Fitting a nanobody to a DUF3224 protein

The surface this nanobody covers is a patchwork of strands, loops and a short helix, with aromatic and aliphatic side chains lying among acidic ones. It belongs to a DUF3224 domain-containing protein from Actinomycetota. Every structure and outcome here is computed, with a model's assessment of the interface standing in for an experiment.

Target: MGSGTMTTLEWQETTWDGRPAADVAAPKMTVAADTATVAGEIEGEVADRWLMTYAADGTARFVGLSTVTGTVAGRTGTFVLRHTGRYDAEGLHTDFTVVAGSGTGELAGIGGDGGLAHTGIEGEPTRYTFDPRFT

Starting nanobody: EVQLVESGGGLVQAGGSLRLSCAASGFTFNINIMYWYRQAPGKEREWVAAIRRGGYAAYADSVKGRFTISRDNSKNTVYLQMNSLKPEDTAVYYCNVHVPRAIIVPDKYWGQGTQVTVSS

A model of the two together, with the target as the first chain:
């Protein structure tokens, strides 16, 4: 099992009816898109799409897909992660799996599981764990 | 409307201690991260400490080991215990609350500040 960090470069989030999410108080439904760099066990870039539901208290639950472009264990290619997650008093947490059959290039056949965590405190890194499996 | 009221500032000799408080009101959200910032004359505002509702706390290197942030969630109040104060700690101390409206881009609310002056 490996680990690393992610750094978000861009974040865009809108309500389902198209308003900037920051302009609408919870409860709300949003869609978000972001890009990030990733380092450590995975070296590369990710592009993410999220669907989120915010409760009135500001907690959230969400699902997402990530397209990863980069290198894992010396193998270069792309793959897709499927996430489930929440944002609450303990910060942000996701669990993810590699989408079966999504690997390309030297990452063909990649599988595995992992998770993301962020404390919620601005300036602290987003951390991940990843346990890749190769076939 | 979110309101933040800082208190506990004052004049203290180097080596002394102060405890700052920030009472927050007007929240409808239970997720929040409470911060202390400070701004010395002629300098940019700098982060000092943060604490999330679950109790995890983080500190700027310049204050680690001397300052302790804590919170009373039942009162929506954050505290900053400042020990071993130095003249360079002289600043207006601001309470700041981040209330998530998006996972990465929270609403940020500021108090009006409380003056801390540390004499040599």
């Amino acid at each position: 099992m490996g680990s690393g960090t992610m750094t978000t470069l861009e974040w865009q989030e809108t309500t389902w009816d198209g308003r900037p999410a920051a302009d609408v108080a919870a409860p709300k439904m949003t869609v978000a898109a972001d890009t990030a760099t990733v380092a450590g066990e995975i070296e590369g870039e990710v592009a993410d799409r999220w669907l989120m539901t915010y409760a009135a208290d500001g907690t959230a639950r969400f699902v997402g897909l990530s397209t990863v472009t980069g290198t894992v264990a010396g193998r270069t290619g792309t793959f897709v992660l499927r996430h489930t997650g929440r944002y609450d008093a303990e910060g942000l947490h996701t669990d993810f799996t590699v989408v079966a059959g999504s690997g390309t290039g030297e990452l063909a056949g990649i599988g595995g599981d992992g998770g993301l965590a962020h404390t919620g405190i601005e300036g602290e890194p987003t951390r991940y764990t990843f346990d890749p499996r190769f076939t | 409307e979110v309101q933040l009221v800082e208190s506990g500032g004052g004049l203290v000799q180097a080596g002394g201690s102060l405890r700052l408080s920030c009472a927050a009101s007007g929240f409808t959200f239970n997720i929040n991260i409470m911060y202390w910032y400070r701004q010395a004359p002629g300098k940019e505002r700098e982060w000092v400490a943060a604490i999330r509702r679950g109790g995890y706390a983080a500190y700027a290197d310049s204050v680690k080991g001397r300052f302790t942030i804590s919170r009373d969630n039942s009162k929506n109040t954050v505290y900053l215990q400042m020990n071993s104060l130095k003249p360079e700690d002289t600043a207006v101390y601001y309470c700041n609350v981040h209330v998530p409206r998006a996972i990465i881009v929270p609403d940020k609310y500021w108090g009006q500040g409380t003056q801390v002056t540390v004499s040599s």

Numbering runs sequentially along each chain. Substitutions are always in the nanobody, whose binding loops are CDR1, CDR2 and CDR3. Each variant is compared with the reference, the best design so far, initially the starting nanobody.

Problem: With lysine in place of Tyr35 (CDR1) and serine in place of Arg53 (CDR2), does the variant retain less affinity than the reference?

Solution: Yes, it is predicted to retain less. Tyr35 packs against target Ile121 and hydrogen-bonds to the backbone of target Glu122, while Arg53 rests on target Ala89. The variant has no reliable pose, and either substitution could be responsible.

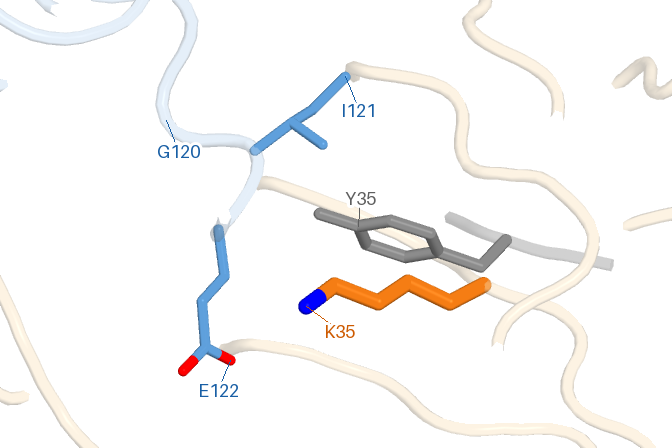
Lysine in place of Tyr35 near target Ile121 and Glu122, with the old side chain gray, the new orange and the target's residues blue. Each close-up shows one of several predicted models, with close polar atoms joined by dashes; the description keeps to bonds found in a majority of the models.

Problem: With serine in place of Phe29 (CDR1), does the nanobody hold on more tightly?

Solution: Seemingly not; its predicted grip loosens. Phe29 has no steady target contact, so contacts do not explain why the variant's placement becomes uncertain.

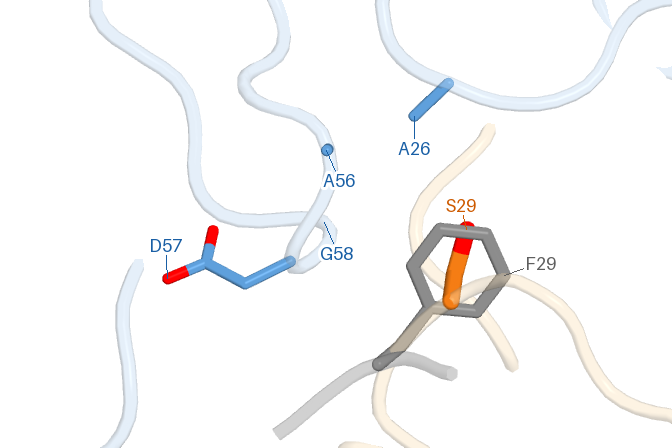
Serine in place of Phe29, with target Ala56, Asp57 and Gly58.

Problem: Classify lysine in place of Arg52 (CDR2) as affinity-enhancing, affinity-reducing or neutral.

Solution: Affinity-reducing, by prediction. Arg52 packs against target Glu90, forms a salt bridge with it and hydrogen-bonds to its backbone. Lysine yields no dependable pose, suggesting that positive charge alone cannot reproduce this arrangement.

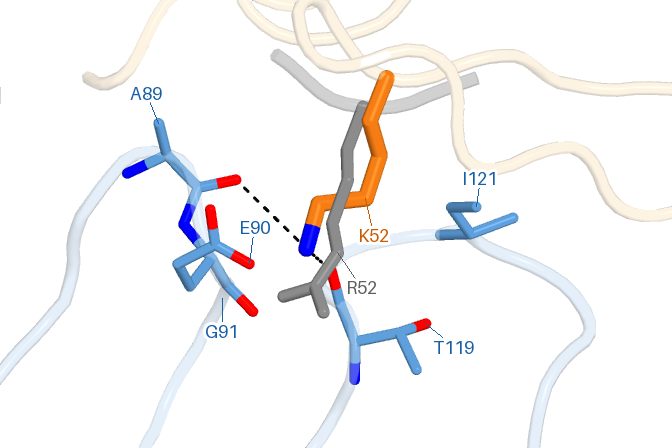
Lysine in place of Arg52, with target Glu90 and Thr119.

Problem: How does asparagine in place of Arg52 affect binding?

Solution: Positive, and the predicted gain is large. Position 52 trades its contacts with target Glu90 for a hydrogen bond to the backbone of target Thr119. A short, neutral amide apparently suits this spot better than a long, charged chain. This variant becomes the reference.

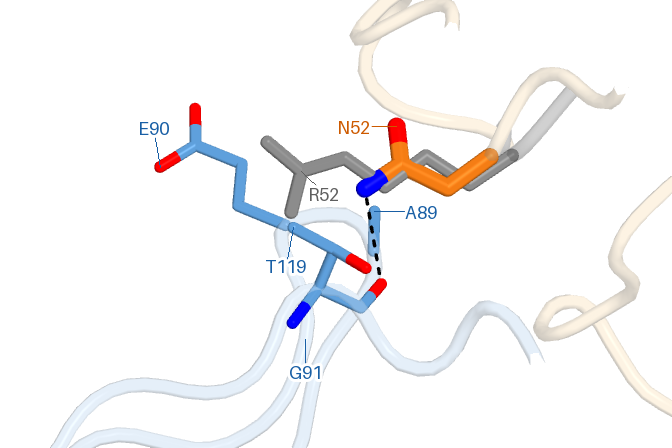
Asparagine in place of Arg52, with target Glu90 and Thr119.

Problem: Do valine in place of Tyr35 and glutamine in place of Tyr56 (CDR2) disrupt association?

Solution: Yes, predicted association is severely disrupted. Besides Tyr35, the nanobody gives up a ring that packs on target Thr119 and Ile121 and a hydroxyl that bonds to target Glu124. No convincing pose emerges, and the two effects cannot be separated.

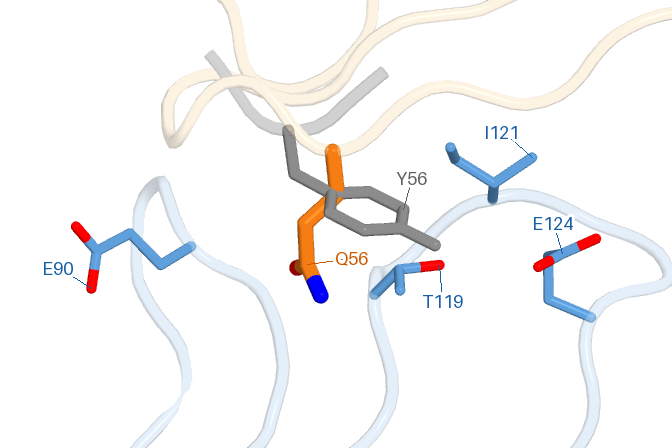
Glutamine in place of Tyr56, with target Thr119, Ile121 and Glu124.

Problem: With glycine in place of Ile33 (CDR1), is less affinity retained?

Solution: Yes, the model predicts less. Ile33 lies against target Gly120 and Ile121, whereas glycine makes no lasting contact, probably leaving that nonpolar patch uncovered. The nanobody's Ile31 also loses touch with target Asp88.

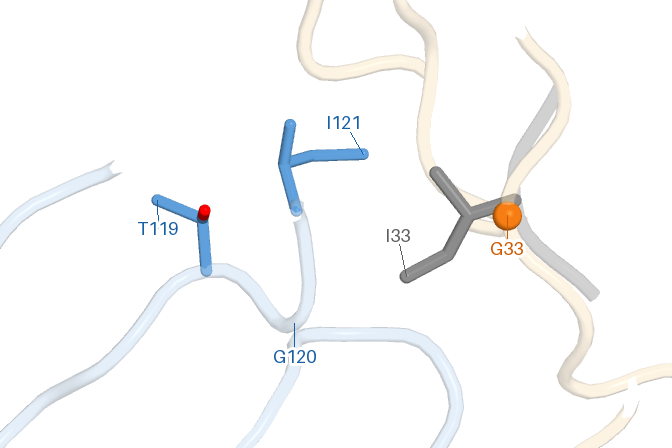
Glycine in place of Ile33, with target Gly120 and Ile121.

Problem: Does arginine in place of Ile104 (CDR3) give a tighter hold?

Solution: Seemingly yes, as modelled. Isoleucine packs on target Trp11. Arginine keeps that contact and also packs against and hydrogen-bonds to target Thr8, plausibly thanks to its long stem and polar tip. The nanobody's Ala102 and Ile103 gain contacts with target Ala21 and Trp11, respectively. This variant becomes the reference.

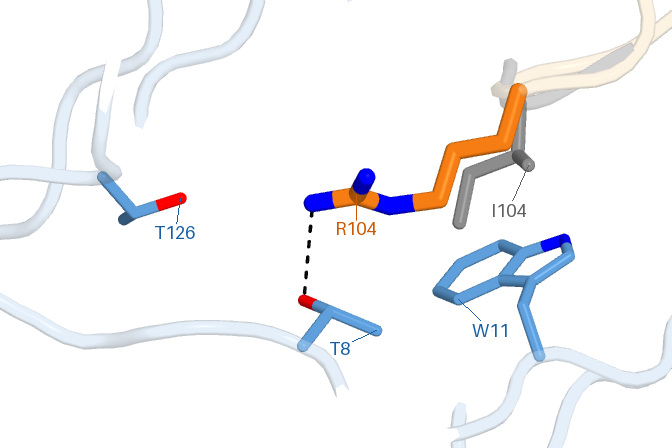
Arginine in place of Ile104, with target Thr8 and Trp11.

Problem: Does arginine in place of Tyr35 count as affinity-enhancing, affinity-reducing or neutral?

Solution: Strongly affinity-reducing in the prediction. Tyrosine bonds to the backbone of target Glu122, while arginine leaves no trustworthy pose. This lone substitution suggests that the rigid ring positions a hydrogen-bond donor in a way a flexible, charged chain cannot.

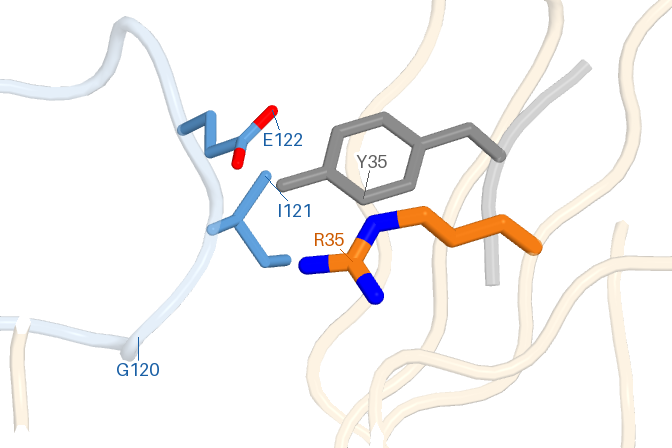
Arginine in place of Tyr35, with target Ile121 and Glu122.

Problem: How do aspartate in place of Asn32 (CDR1) and lysine in place of Pro106 (CDR3) affect binding?

Solution: Positive, according to the model. Neither old residue touches the target steadily, nor does Asp32, and Lys106 only grazes target Gly120. The nanobody's Ile31 loses its contact with target Thr59. These contacts do not account for the gain. Both substitutions enter the reference.

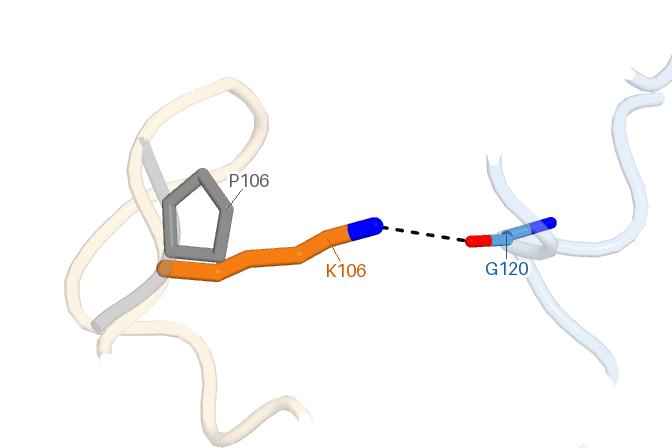
Lysine in place of Pro106, with target Gly120.

Problem: Do histidine in place of Asn52 and phenylalanine in place of Tyr56 disrupt association?

Solution: Yes, the predicted disruption is large. The pair removes the amide that bonds to target Thr119 and the hydroxyl that bonds to target Glu124, and the pose becomes unreliable. Either loss, or histidine's bulk, could be the cause.

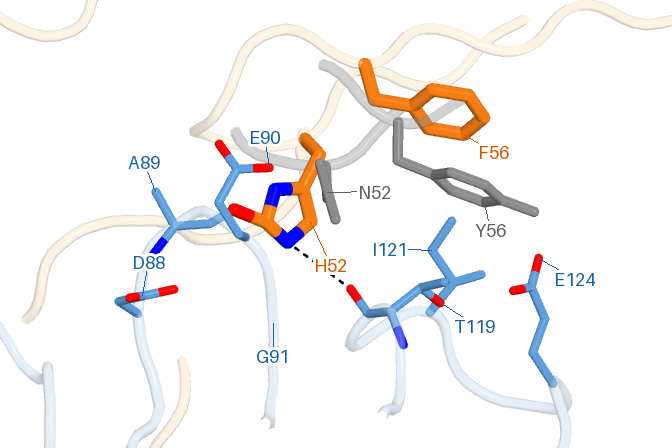
Histidine in place of Asn52 and phenylalanine in place of Tyr56, with target Thr119, Ile121 and Glu124.

Problem: With serine in place of Gly54 (CDR2) and phenylalanine in place of His98 (CDR3), is less affinity retained?

Solution: Yes, far less is predicted. Yet Ser54 keeps glycine's backbone hydrogen bond with target Ala89 and adds packing on target Glu90, while Phe98, like histidine, lies against target Glu122. The contacts leave this drop unexplained.

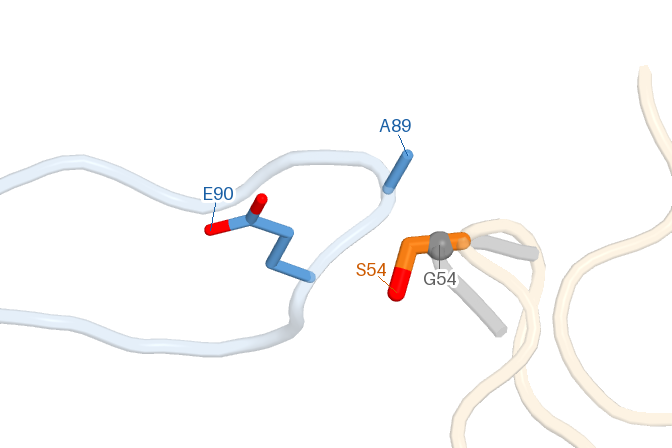
Serine in place of Gly54, with target Ala89 and Glu90.

Problem: With serine in place of Phe29, plus leucine in place of Pro100 and threonine in place of Ala102 (both CDR3), is the hold tighter?

Solution: Seemingly yes; the predicted grip tightens. Leu100 keeps proline's contact with target Tyr87 and adds target Tyr54 and Gly58. Thr102 keeps alanine's contact with target Ala21 and adds target Glu13, Ala22 and Tyr54. Ser29 merely brushes target Ala56, Asp57 and Gly58.

In CDR1, Ile31 loses its packing, while Asn30 bonds to the backbone of target Asp57 and Asp32 bonds to and packs on target Tyr87. Fuller CDR3 packing may explain the gain, but no substitution earns separate credit, and Ser29 alone was unfavorable in the starting design. All three enter the reference.

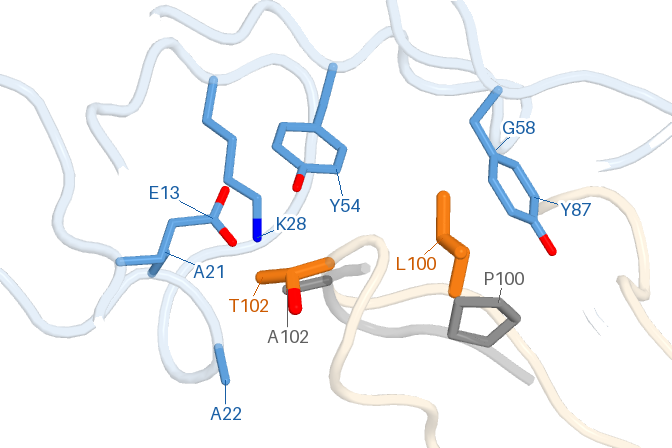
Leucine in place of Pro100 and threonine in place of Ala102, with target Ala21, Ala22, Tyr54 and Tyr87.

Problem: Classify valine in place of Ile33 as affinity-enhancing, affinity-reducing or neutral.

Solution: About neutral in the model. Valine still covers target Gly120 and Ile121, so a smaller branched side chain seems sufficient. The nanobody's Arg101 gains packing on target Ala22, while Leu100 loses target Tyr54 and Gly58. The reference keeps isoleucine.

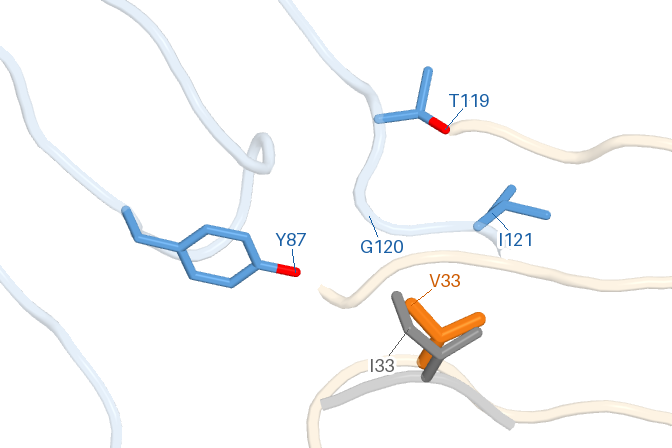
Valine in place of Ile33, with target Gly120 and Ile121.

Problem: How do tyrosine in place of Ile33 and histidine in place of Lys106 affect binding?

Solution: Negative, as computed. Tyr33 keeps target Gly120, trades target Ile121 for Ala89, and bonds to the backbones of target Asp88 and Gly91. Lys106 by now bonds to target Tyr87 and the backbone of target Gly120, but histidine keeps only the former. The nanobody's Asn30 and Asp32 also lose their hydrogen bonds. New contacts here and elsewhere apparently fail to compensate, though neither substitution can be singled out.

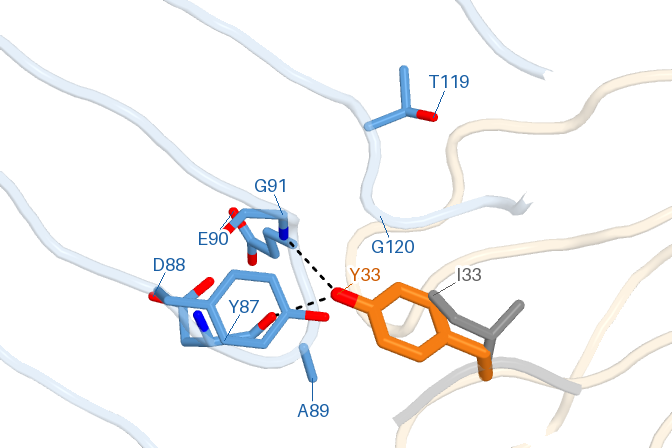
Tyrosine in place of Ile33, with target Asp88, Ala89, Gly91 and Gly120.

Problem: Does leucine in place of Ile103 (CDR3) disrupt association?

Solution: No, predicted association is essentially unaffected. Both residues nestle against target Trp11, Met52, Tyr54 and Tyr87 and make a backbone hydrogen bond to target Tyr54, and leucine also reaches target Phe62. This hydrophobic pocket seems to accept either shape. The reference keeps isoleucine.

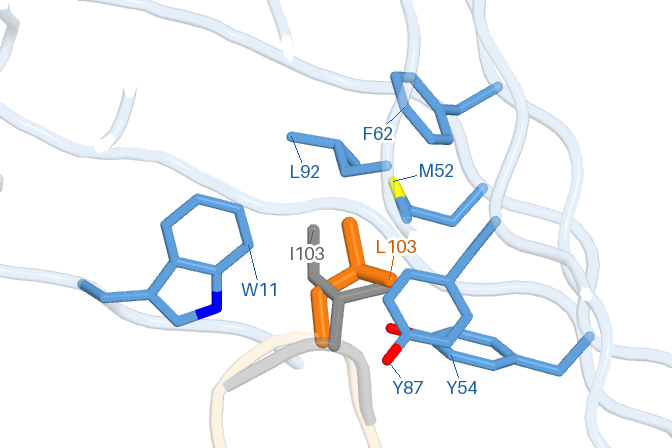
Leucine in place of Ile103, with target Trp11, Met52, Tyr54, Phe62 and Tyr87.

Problem: With glutamate in place of Tyr56, is less affinity retained?

Solution: Yes, predicted affinity falls. Glutamate keeps tyrosine's packing on target Thr119 but loses target Ile121 and Glu124, including the hydrogen bond, and some CDR3 packing shifts. A carboxylate probably covers the nonpolar surface poorly and may repel target Glu124.

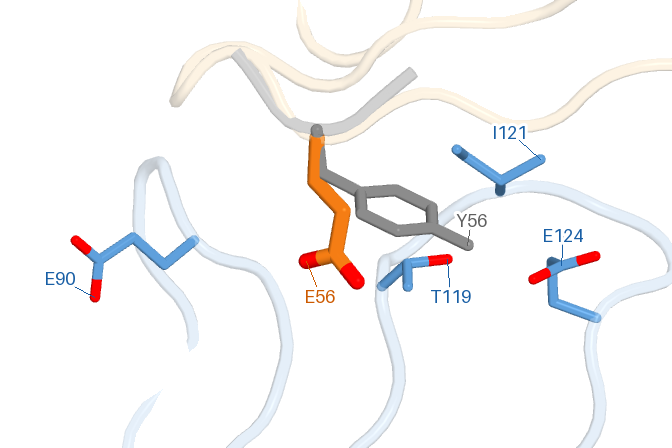
Glutamate in place of Tyr56, with target Thr119, Ile121 and Glu124.

The best design overall carries Ser29, Asp32, Asn52, Leu100, Thr102, Arg104 and Lys106. It has a confidently modelled interface and is predicted to bind far better than the start.

Final nanobody: EVQLVESGGGLVQAGGSLRLSCAASGFTSNIDIMYWYRQAPGKEREWVAAINRGGYAAYADSVKGRFTISRDNSKNTVYLQMNSLKPEDTAVYYCNVHVLRTIRVKDKYWGQGTQVTVSS

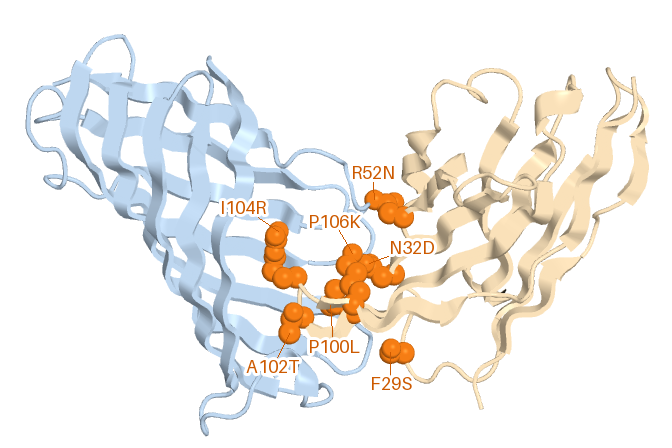
The final complex, with the target pale blue, the nanobody pale orange and side chains that differ from the start as orange spheres.

Along the target loop from Thr119 to Glu124, the predictions favor a nanobody with tyrosines at 35 and 56, a short amide at 52, and isoleucine or valine at 33. In CDR3 they favor isoleucine or leucine at 103 for the target's hydrophobic pocket, and arginine at 104 to span target Trp11 and Thr8. Leu100, Thr102, Asp32 and Lys106 add packing or hydrogen bonds around target Tyr54 and Tyr87, though their support comes only from combined substitutions.

The predictions disfavor glycine at 33, arginine at 35, lysine at 52, glutamate at 56, and serine at 54 paired with phenylalanine at 98. Despite the target's acidic residues, positive charge alone is a poor guide: close packing and well-placed hydrogen bonds, often to the target's backbone, appear to matter more.